Side-chain swaps in a nanobody against a Bacteroidales epimerase

The target was a dTDP-4-dehydrorhamnose 3,5-epimerase family protein from Bacteroidales: MDKITTIEGVSLSPLKQFVDERGAVFHVFRKLPDISQVEEVYISKVNFGVIKGWKKHSIMTQRFTVPYGAMEIVLFDDRNDSKTKGMFNRILLNDHDSYKQLIVPPNVWYAFRALSKEYSLLLNVADLIHDPKESEILPINTHLISYTWANIK

The starting binder was a nanobody of 122 residues: QVQLVETGGGLVQAGGSLRLSCAASGNIFFIYYMGWYRQAPGKQRELVAAILSKGEPIYADSVQGRFTISRDNAKNAVYLQMNSLTPEDTAVYFCNAVVDLYDSPDFDEQYWGQGTQVTVSS

Computed backbone of the complex, before any changes:
Amino acid sequence: MDKITTIEGVSLSPLKQFVDERGAVFHVFRKLPDISQVEEVYISKVNFGVIKGWKKHSIMTQRFTVPYGAMEIVLFDDRNDSKTKGMFNRILLNDHDSYKQLIVPPNVWYAFRALSKEYSLLLNVADLIHDPKESEILPINTHLISYTWANIK
Amino acid sequence: QVQLVETGGGLVQAGGSLRLSCAASGNIFFIYYMGWYRQAPGKQRELVAAILSKGEPIYADSVQGRFTISRDNAKNAVYLQMNSLTPEDTAVYFCNAVVDLYDSPDFDEQYWGQGTQVTVSS
């Protein structure tokens, strides 16, 4: 069994949705006085059941939101000085009853899987422009990060 | 497009050595990692070794201490030195790379070689 906890430095921040008979407006980012720069915003479109990861950034702080569909987002902590070293954080985000911003600090591994058909959208508000030199990738089935992806029902 | 070209497979007696080579061709912005997987008949493809962008190697437990992966960044090439081979190492070995072709966020792409046969006779 994977050890699940809230990883040190990871947080969830509420986001607003304004819904009426015409549809909805979803907040994705609002600058707070103490927040770092926003440098790049992108959407990752992920087909149902597809897993992307594992990836780790040494500099970038990421703010993940799922404005369409549903995602399982899994974090793994291998930081030497962390109270949560060796543990996973499992977050379910969606576009309705779990509409939140997940804040992923540097040096935390992440992967995500789309849970709803036909695809889901993950939006990232990043404080750094894409730079592969500050990131690492491991295969999803690496023995270094042994997470059990449950079947999707 | 990226092509991975493997060389160095063959037949060897148990206890022997082989050196695999793989070079990536194409216009690649960045290589996240390169490595080797293997697949024995009737088994799933498994990671053997990989070398990460910063030069850190990773190894399967079954090859730790016997195999050494290395990289030549100028040639976009990776090498696998396989020592103390046993019949259980018999497999098709596939070169693998995960790359950023276009400087694109969250769009790393995976490429595979055609595979090279390694056969270790008892």
């Amino acid at each position: 069994m994977d050890k699940i906890t809230t990883i040190e430095g990871v947080s969830l921040s509420p986001l607003k949705q304004f819904v009426d008979e015409r549809g909805a407006v979803f907040h994705v980012f609002r600058k707070l006085p103490d927040i770092s720069q926003v440098e790049e915003v992108y959407i990752s479109k992920v087909n149902f059941g597809v897993i992307k990861g594992w990836k780790k950034h040494s500099i970038m702080t990421q703010r993940f939101t799922v404005p369409y569909g549903a995602m399982e987002i899994v974090l793994f902590d291998d930081r030497n000085d962390s109270k949560t070293k060796g543990m996973f954080n499992r977050i379910l985000l969606n576009d309705h009853d779990s509409y939140k911003q997940l804040i992923v600090p540097p040096n935390v591994w992440y992967a995500f899987r789309a849970l709803s058909k036909e695809y889901s959208l993950l939006l990232n508000v990043a404080d750094l422009i894409h730079d592969p030199k500050e990131s690492e990738i491991l295969p999803i089935n690496t023995h270094l990060i042994s997470y059990t992806w449950a079947n999707i029902k | 497009q990226v092509q991975l070209v493997e060389t160095g497979g063959g037949l060897v007696q148990a206890g022997g050595s082989l050196r695999l080579s793989c070079a990536a061709s194409g216009n690649i912005f960045f290589i996240y990692y390169m490595g080797w997987y293997r697949q024995a008949p009737g088994k799933q493809r498994e990671l053997v070794a990989a070398i990460l962008s910063k030069g850190e190697p990773i190894y399967a437990d079954s090859v730790q201490g016997r195999f050494t992966i290395s990289r030549d960044n100028a040639k976009n090439a990776v090498y696998l030195q396989m020592n103390s081979l046993t019949p259980e190492d018999t497999a098709v070995y596939f070169c693998n790379a995960v790359v950023d072709l276009y400087d694109s966020p969250d769009f790393d792409e995976q490429y595979w070689g055609q595979g090279t046969q390694v056969t270790v006779s008892s």

The site centred on the target's stretch from His130 to Pro139, where nonpolar side chains lie among charged ones. The binder's CDR1 and CDR2 loops lay along this stretch and nearby Leu144, while CDR3 also reached the target's Tyr42, Ser44, Lys52 and Lys55. Numbering is sequential along each chain and follows no antibody scheme. All structures and binding outcomes were estimated by computation, and none was measured.

The first round made the swap Asp108→Ser in CDR3, where the aspartate formed a salt bridge with target Lys55 and rested on Ile137. Compared with the starting design, the variant was predicted to bind more weakly. Serine made no bridge and only grazed Ile137. Lost charge or lost packing could have been responsible, and the aspartate stayed.

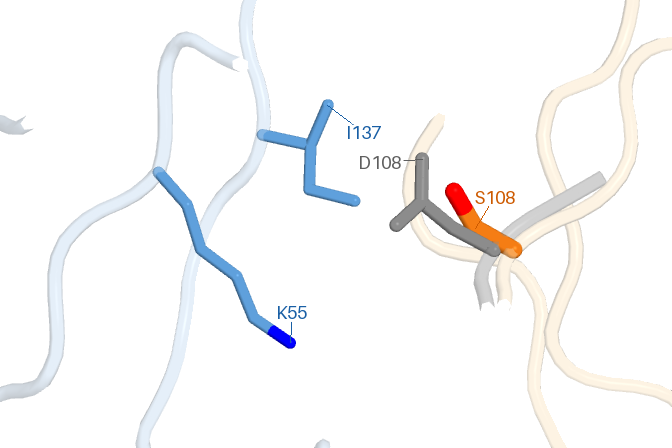
Asp108→Ser beside target Lys55 and Ile137, with the old side chain gray, the new one orange and target residues blue. In every panel, a dashed line is a polar contact in that particular model; only those that persist from model to model count as bonds in the text.

Round two tried Val98→Leu, at a CDR3 residue that lay against target Ile137. With this swap the predicted affinity rose, and the variant became the best design so far. Leucine reached target Pro139, while binder Leu52 and Ser53 gained packing and a hydrogen bond, respectively, with target Glu136. The longer side chain may have settled the loops into a better fit.

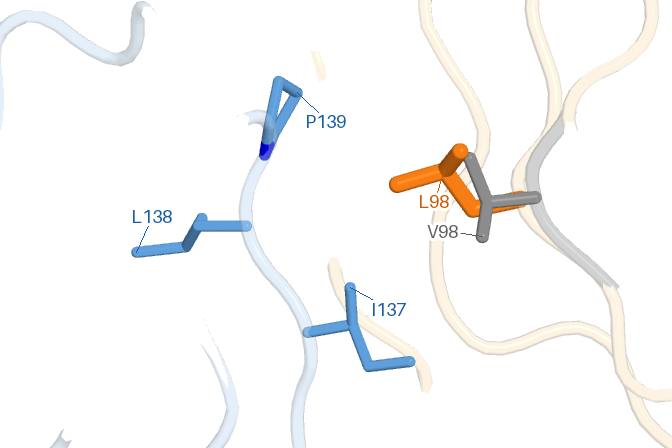
Val98→Leu with target Ile137, Leu138 and Pro139.

Round three added Phe30→Leu and Asp100→Asn to the Leu98 design. The CDR1 phenylalanine covered target Pro132 and Lys133, and the CDR3 aspartate hydrogen-bonded to His130. The prediction was a large impairment. Both new residues only brushed the target, and the contacts gained with Leu98 disappeared. Loosening two neighbouring holds probably hurt, though neither swap could be blamed alone.

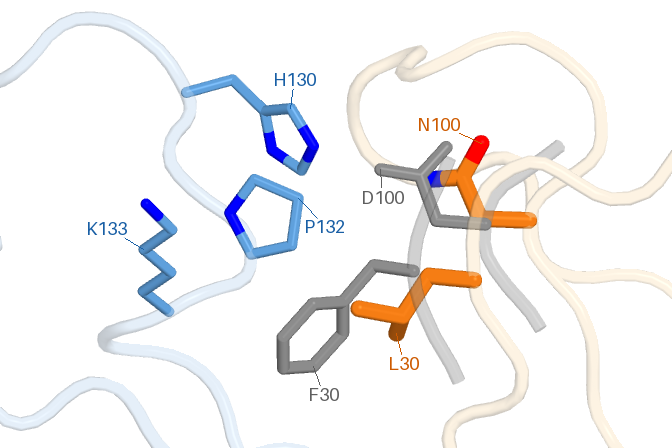
Phe30→Leu and Asp100→Asn with target His130, Pro132 and Lys133.

Round four made Asp103→His in CDR3, where the aspartate skimmed target His130 and Pro132. After the swap, the binder was expected to hold more loosely. Histidine packed against target His130 and bonded to its backbone, but the binder lost the contacts of Leu52 and Ser53 with Glu136 and of Leu98 with Pro139. A local gain seemed to cost fit elsewhere.

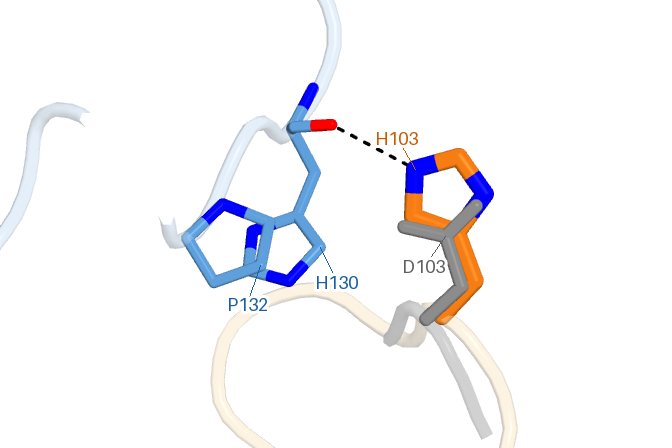
Asp103→His near target His130 and Pro132.

Round five tested Leu52→Ser in CDR2, replacing a leucine that leaned on target Glu136. Predicted binding worsened. Serine scarcely reached the glutamate, binder Ser53 lost its hydrogen bond to it, and binder Glu56 brought a like charge close. Binder Leu98 also left target Pro139. This wider rearrangement may have mattered more than the leucine's own contact.

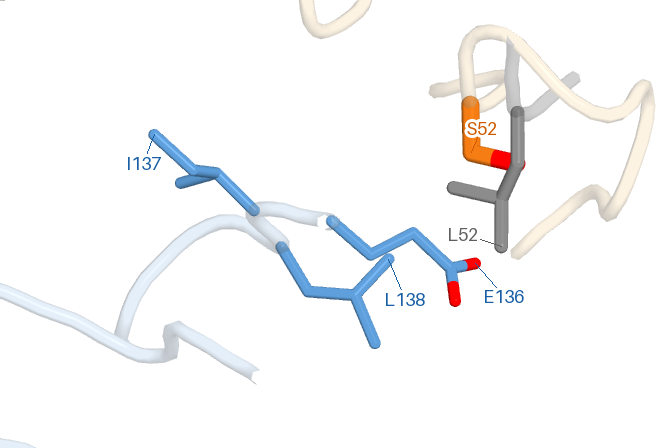
Leu52→Ser with target Glu136, Ile137 and Leu138.

Round six tried Asp106→Asn in CDR3. The aspartate lay on target Tyr42, hydrogen-bonded to Ser44, and held target Lys52 through a salt bridge and a backbone hydrogen bond. The variant was predicted to roughly match the best design so far and was not kept. Asparagine preserved these partners, exchanging the bridge for a hydrogen bond, which suggested that the charge itself was dispensable.

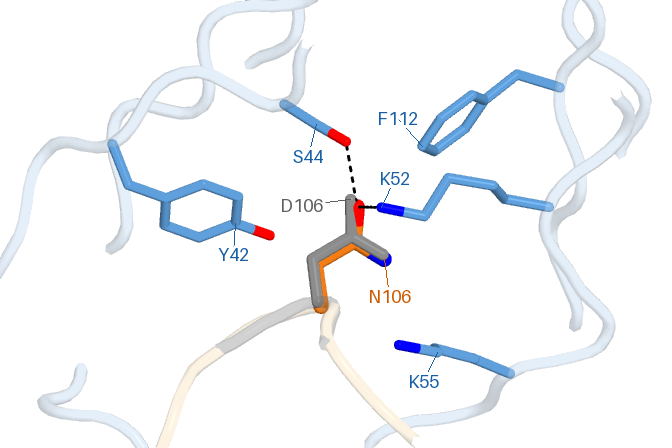
Asp106→Asn among target Tyr42, Ser44, Lys52, Lys55 and Phe112.

Round seven made Asp108→Tyr. In the Leu98 design, the aspartate's only steady contact was with target Ile137. Set side by side, the two designs were predicted to bind about equally, and aspartate remained. Tyrosine also packed against Ile137, although binder Asp106 lost its backbone bond to target Lys52. Taken with the serine result, this pointed to packing over charge at position 108.

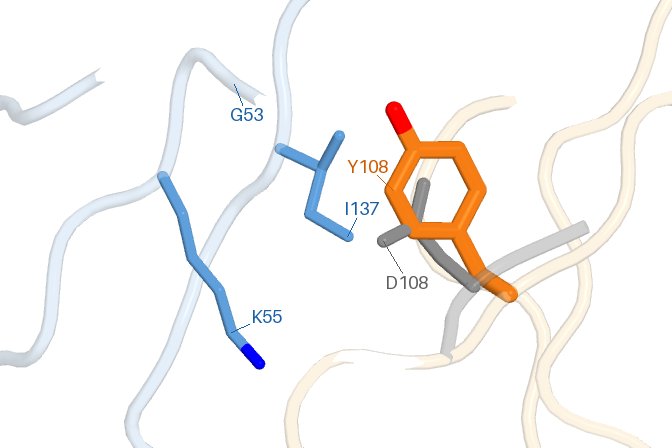
Asp108→Tyr with target Gly53, Lys55 and Ile137.

Round eight combined Asp100→Glu and Asp108→Ile, whose aspartates bonded to target His130 and rested on Ile137, respectively. Through these swaps the computed affinity rose, and both were carried forward with Leu98. Glutamate kept the hydrogen bond and added packing on His130, while isoleucine met Ile137. Extra reach and a nonpolar match probably outweighed the backbone bonds lost by binder Ser104 and Asp106, but the credit could not be divided.

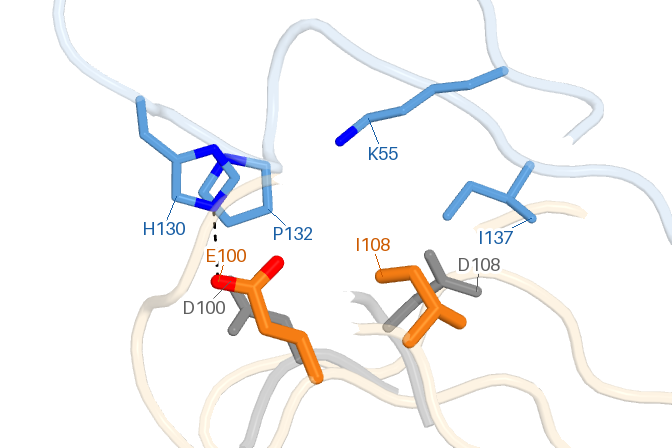
Asp100→Glu and Asp108→Ile with target Lys55, His130, Pro132 and Ile137.

Round nine tested Tyr32→Ile in CDR1, where the ring spanned target Pro132, Ser135 and Ile137. The model indicated an impairment. Isoleucine missed Pro132, and binder Glu100 stopped packing against target His130. Binder Ser53 and Lys54 formed new hydrogen bonds with the target, but these apparently did not make up for the ring's coverage.

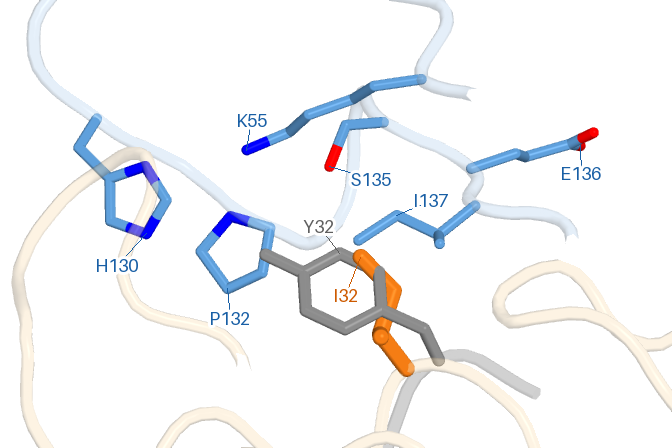
Tyr32→Ile with target residues including His130, Pro132, Ser135 and Ile137.

Round ten made Phe29→Met, at a CDR1 residue that touched target Pro132. Afterwards the binder was expected to bind much as before, and phenylalanine was retained. Methionine took over the proline contact, while binder Lys54 lost a backbone bond to target Glu136. An aromatic ring seemed unnecessary here.

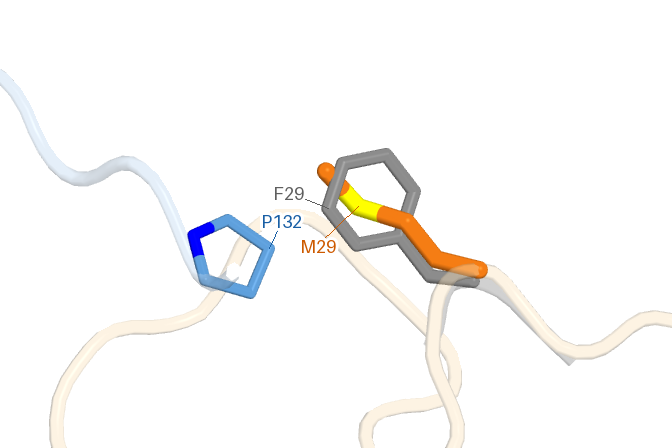
Phe29→Met beside target Pro132.

Round eleven paired Leu52→Tyr with Leu98→Ser. These leucines lay against target Glu136 and Pro139, respectively. Modelled binding worsened sharply. Tyrosine settled on target Leu138 and Pro139, binder Tyr33 lost both, and the serine merely grazed target Ile137. The new ring may have displaced Tyr33 while serine left a gap, though the two effects were not separated.

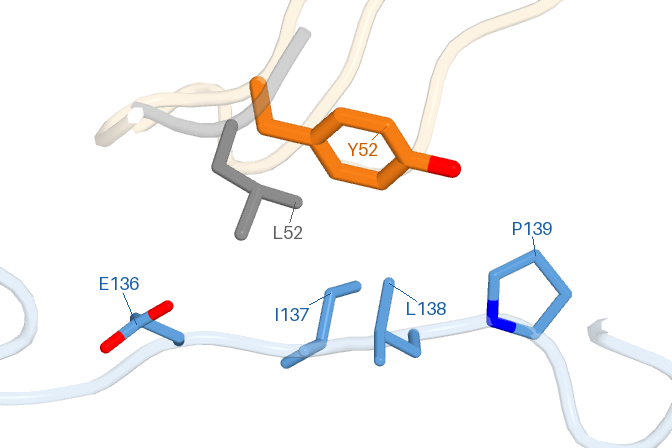
Leu52→Tyr with target Glu136, Ile137, Leu138 and Pro139.

Round twelve joined Leu52→Tyr to Asp106→Leu, changing the leucine on target Glu136 and the aspartate that engaged target Tyr42, Ser44 and Lys52. The best design so far was predicted to remain much the better binder. Tyrosine again took target Leu138 from binder Tyr33. Leu106 packed against target Tyr42 and His130 but lacked the polar bonds that aspartate and asparagine had made. Either change could explain the decline.

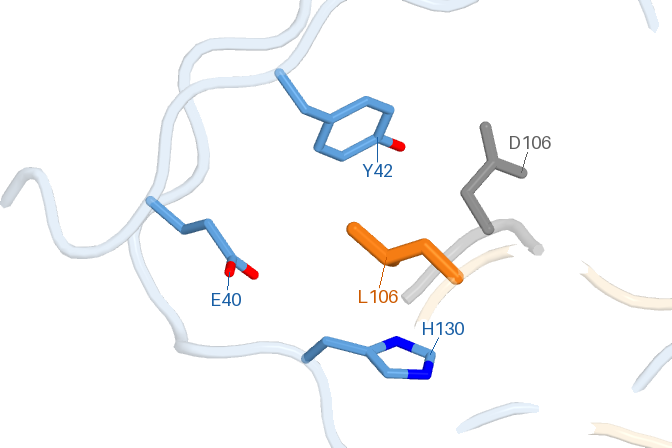
Asp106→Leu with target Glu40, Tyr42 and His130, the old binder laid onto the new pose.

Round thirteen tried Leu52→Pro, again replacing the leucine against target Glu136. The variant and the best design so far were predicted to bind about the same, so leucine stayed. Proline made no lasting contact, and binder Ser53 and Lys54 lost their hydrogen bonds to Glu136, though Lys54 now packed against it. Those bonds appeared expendable. The contacts did not clearly explain why proline was tolerated when serine, in an earlier design, was not.

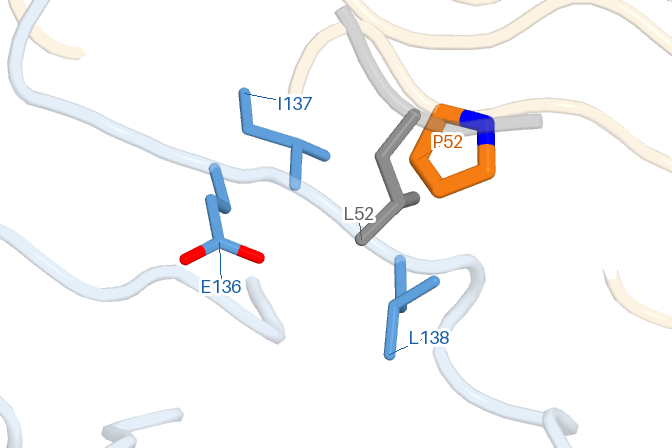
Leu52→Pro with target Glu136, Ile137 and Leu138.

Round fourteen made Phe30→Ala and Tyr32→Trp. Both old rings lay on target Pro132, the first also meeting Lys133 and the second Ser135 and Ile137. With this pair the predicted affinity fell steeply. Alanine lost Lys133, whereas tryptophan kept the tyrosine's partners and added target His130 and Glu136. Removing Phe30 was a plausible cause, as in round three, but the bulkier tryptophan might also have fitted poorly.

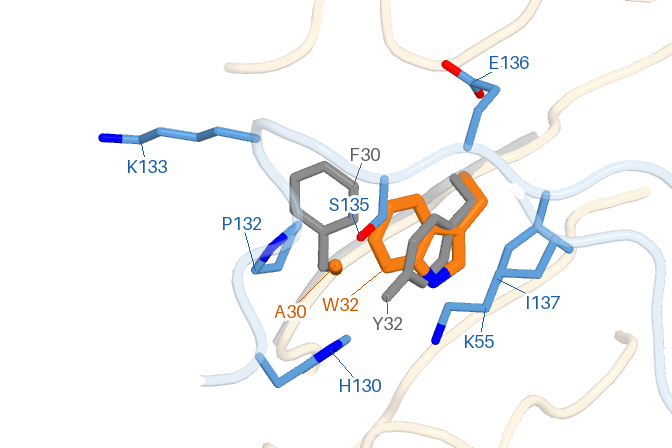
Phe30→Ala and Tyr32→Trp with target residues including His130, Pro132, Lys133 and Ile137.

Round fifteen tested Phe29→Leu, returning to the ring that touched target Pro132. The prediction was a probable wash, and the swap was set aside. Leucine had no steady partner, and binder Leu52 and Ser53 let go of target Glu136. As with methionine, the result suggested that position 29 contributed little.

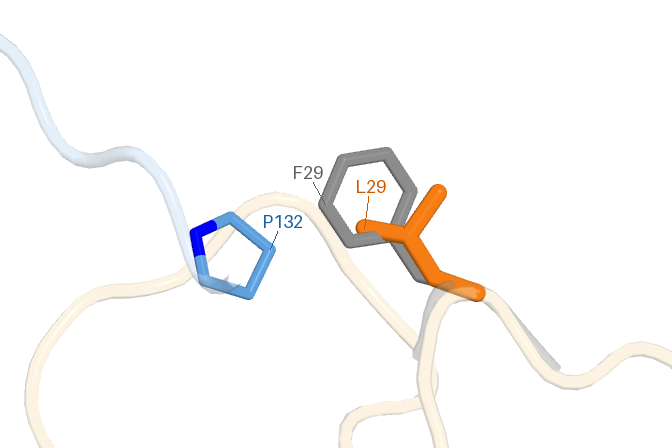
Phe29→Leu beside target Pro132.

Round sixteen made Tyr33→Ser in CDR1, where tyrosine covered target Leu138 and Pro139. After this swap, the binder was expected to hold far more loosely. Serine hydrogen-bonded to the backbone of target Ile137 but gave up both packing contacts. A small polar group was probably a poor substitute for a broad ring on this nonpolar patch.

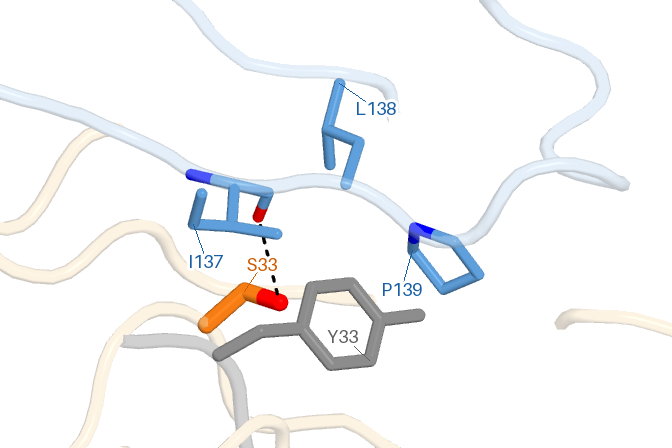
Tyr33→Ser with target Ile137, Leu138 and Pro139.

Round seventeen tried Ser104→Glu, at a CDR3 residue that only skimmed target His130. Predicted binding held, and serine was kept. Glutamate made equally faint contact, so the added length and charge presumably remained mostly in solvent.

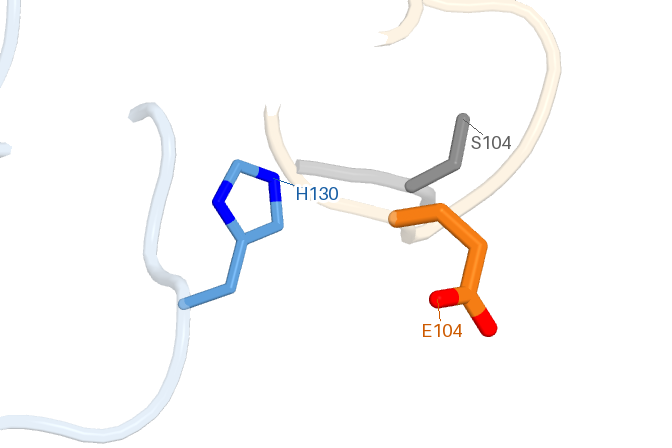
Ser104→Glu near target His130.

Round eighteen combined Tyr33→Leu with Ile58→Lys. The tyrosine lay on target Leu138 and Pro139, and the CDR2 isoleucine on target Leu144. The best design so far was predicted to stay the better binder. Both replacements kept the same partners, so the contacts alone did not explain the loss. Leucine may have covered less surface, or lysine's charge may have suited its nonpolar neighbour poorly.

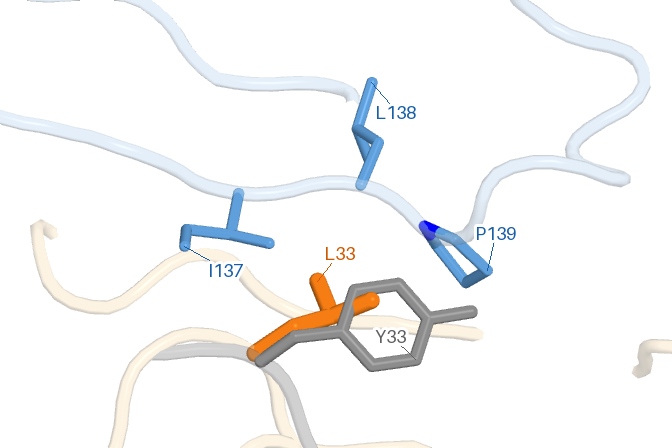
Tyr33→Leu with target Ile137, Leu138 and Pro139.

The best design overall came from round eight and carried Val98→Leu, Asp100→Glu and Asp108→Ile. It was predicted to bind better than the starting nanobody, and its interface was modelled with confidence.

Its sequence was: QVQLVETGGGLVQAGGSLRLSCAASGNIFFIYYMGWYRQAPGKQRELVAAILSKGEPIYADSVQGRFTISRDNAKNAVYLQMNSLTPEDTAVYFCNALVELYDSPDFIEQYWGQGTQVTVSS

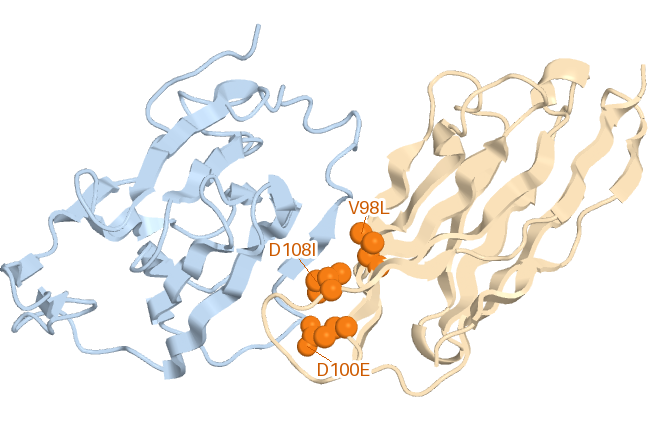
The whole final complex, with the target pale blue, the binder pale orange and the side chains that differ from the start as orange spheres.

The predictions favored a binder that covered the target's Pro132 and its nonpolar run from Ile137 to Pro139. Single swaps supported tyrosines at binder positions 32 and 33 and leucine at 98. Position 108 appeared to need enough side chain to pack against target Ile137, with no requirement for charge. Keeping binder Phe30 over target Pro132 and Lys133, and Ile58 against Leu144, was also favored, though only on the evidence of paired swaps.

On the polar side, the predictions favored aspartate or asparagine at binder position 106, bonding to target Ser44 and Lys52, and, together with Ile108, a glutamate at 100 reaching target His130. Binder positions 29 and 104 tolerated the swaps tried, and 52 accepted leucine or proline. The predictions went against serine at 33, 52 or 108, histidine at 103, and both pairs that put a tyrosine at 52 onto the surface used by Tyr33. New contacts were generally no advantage when they came at the expense of the packing already in place.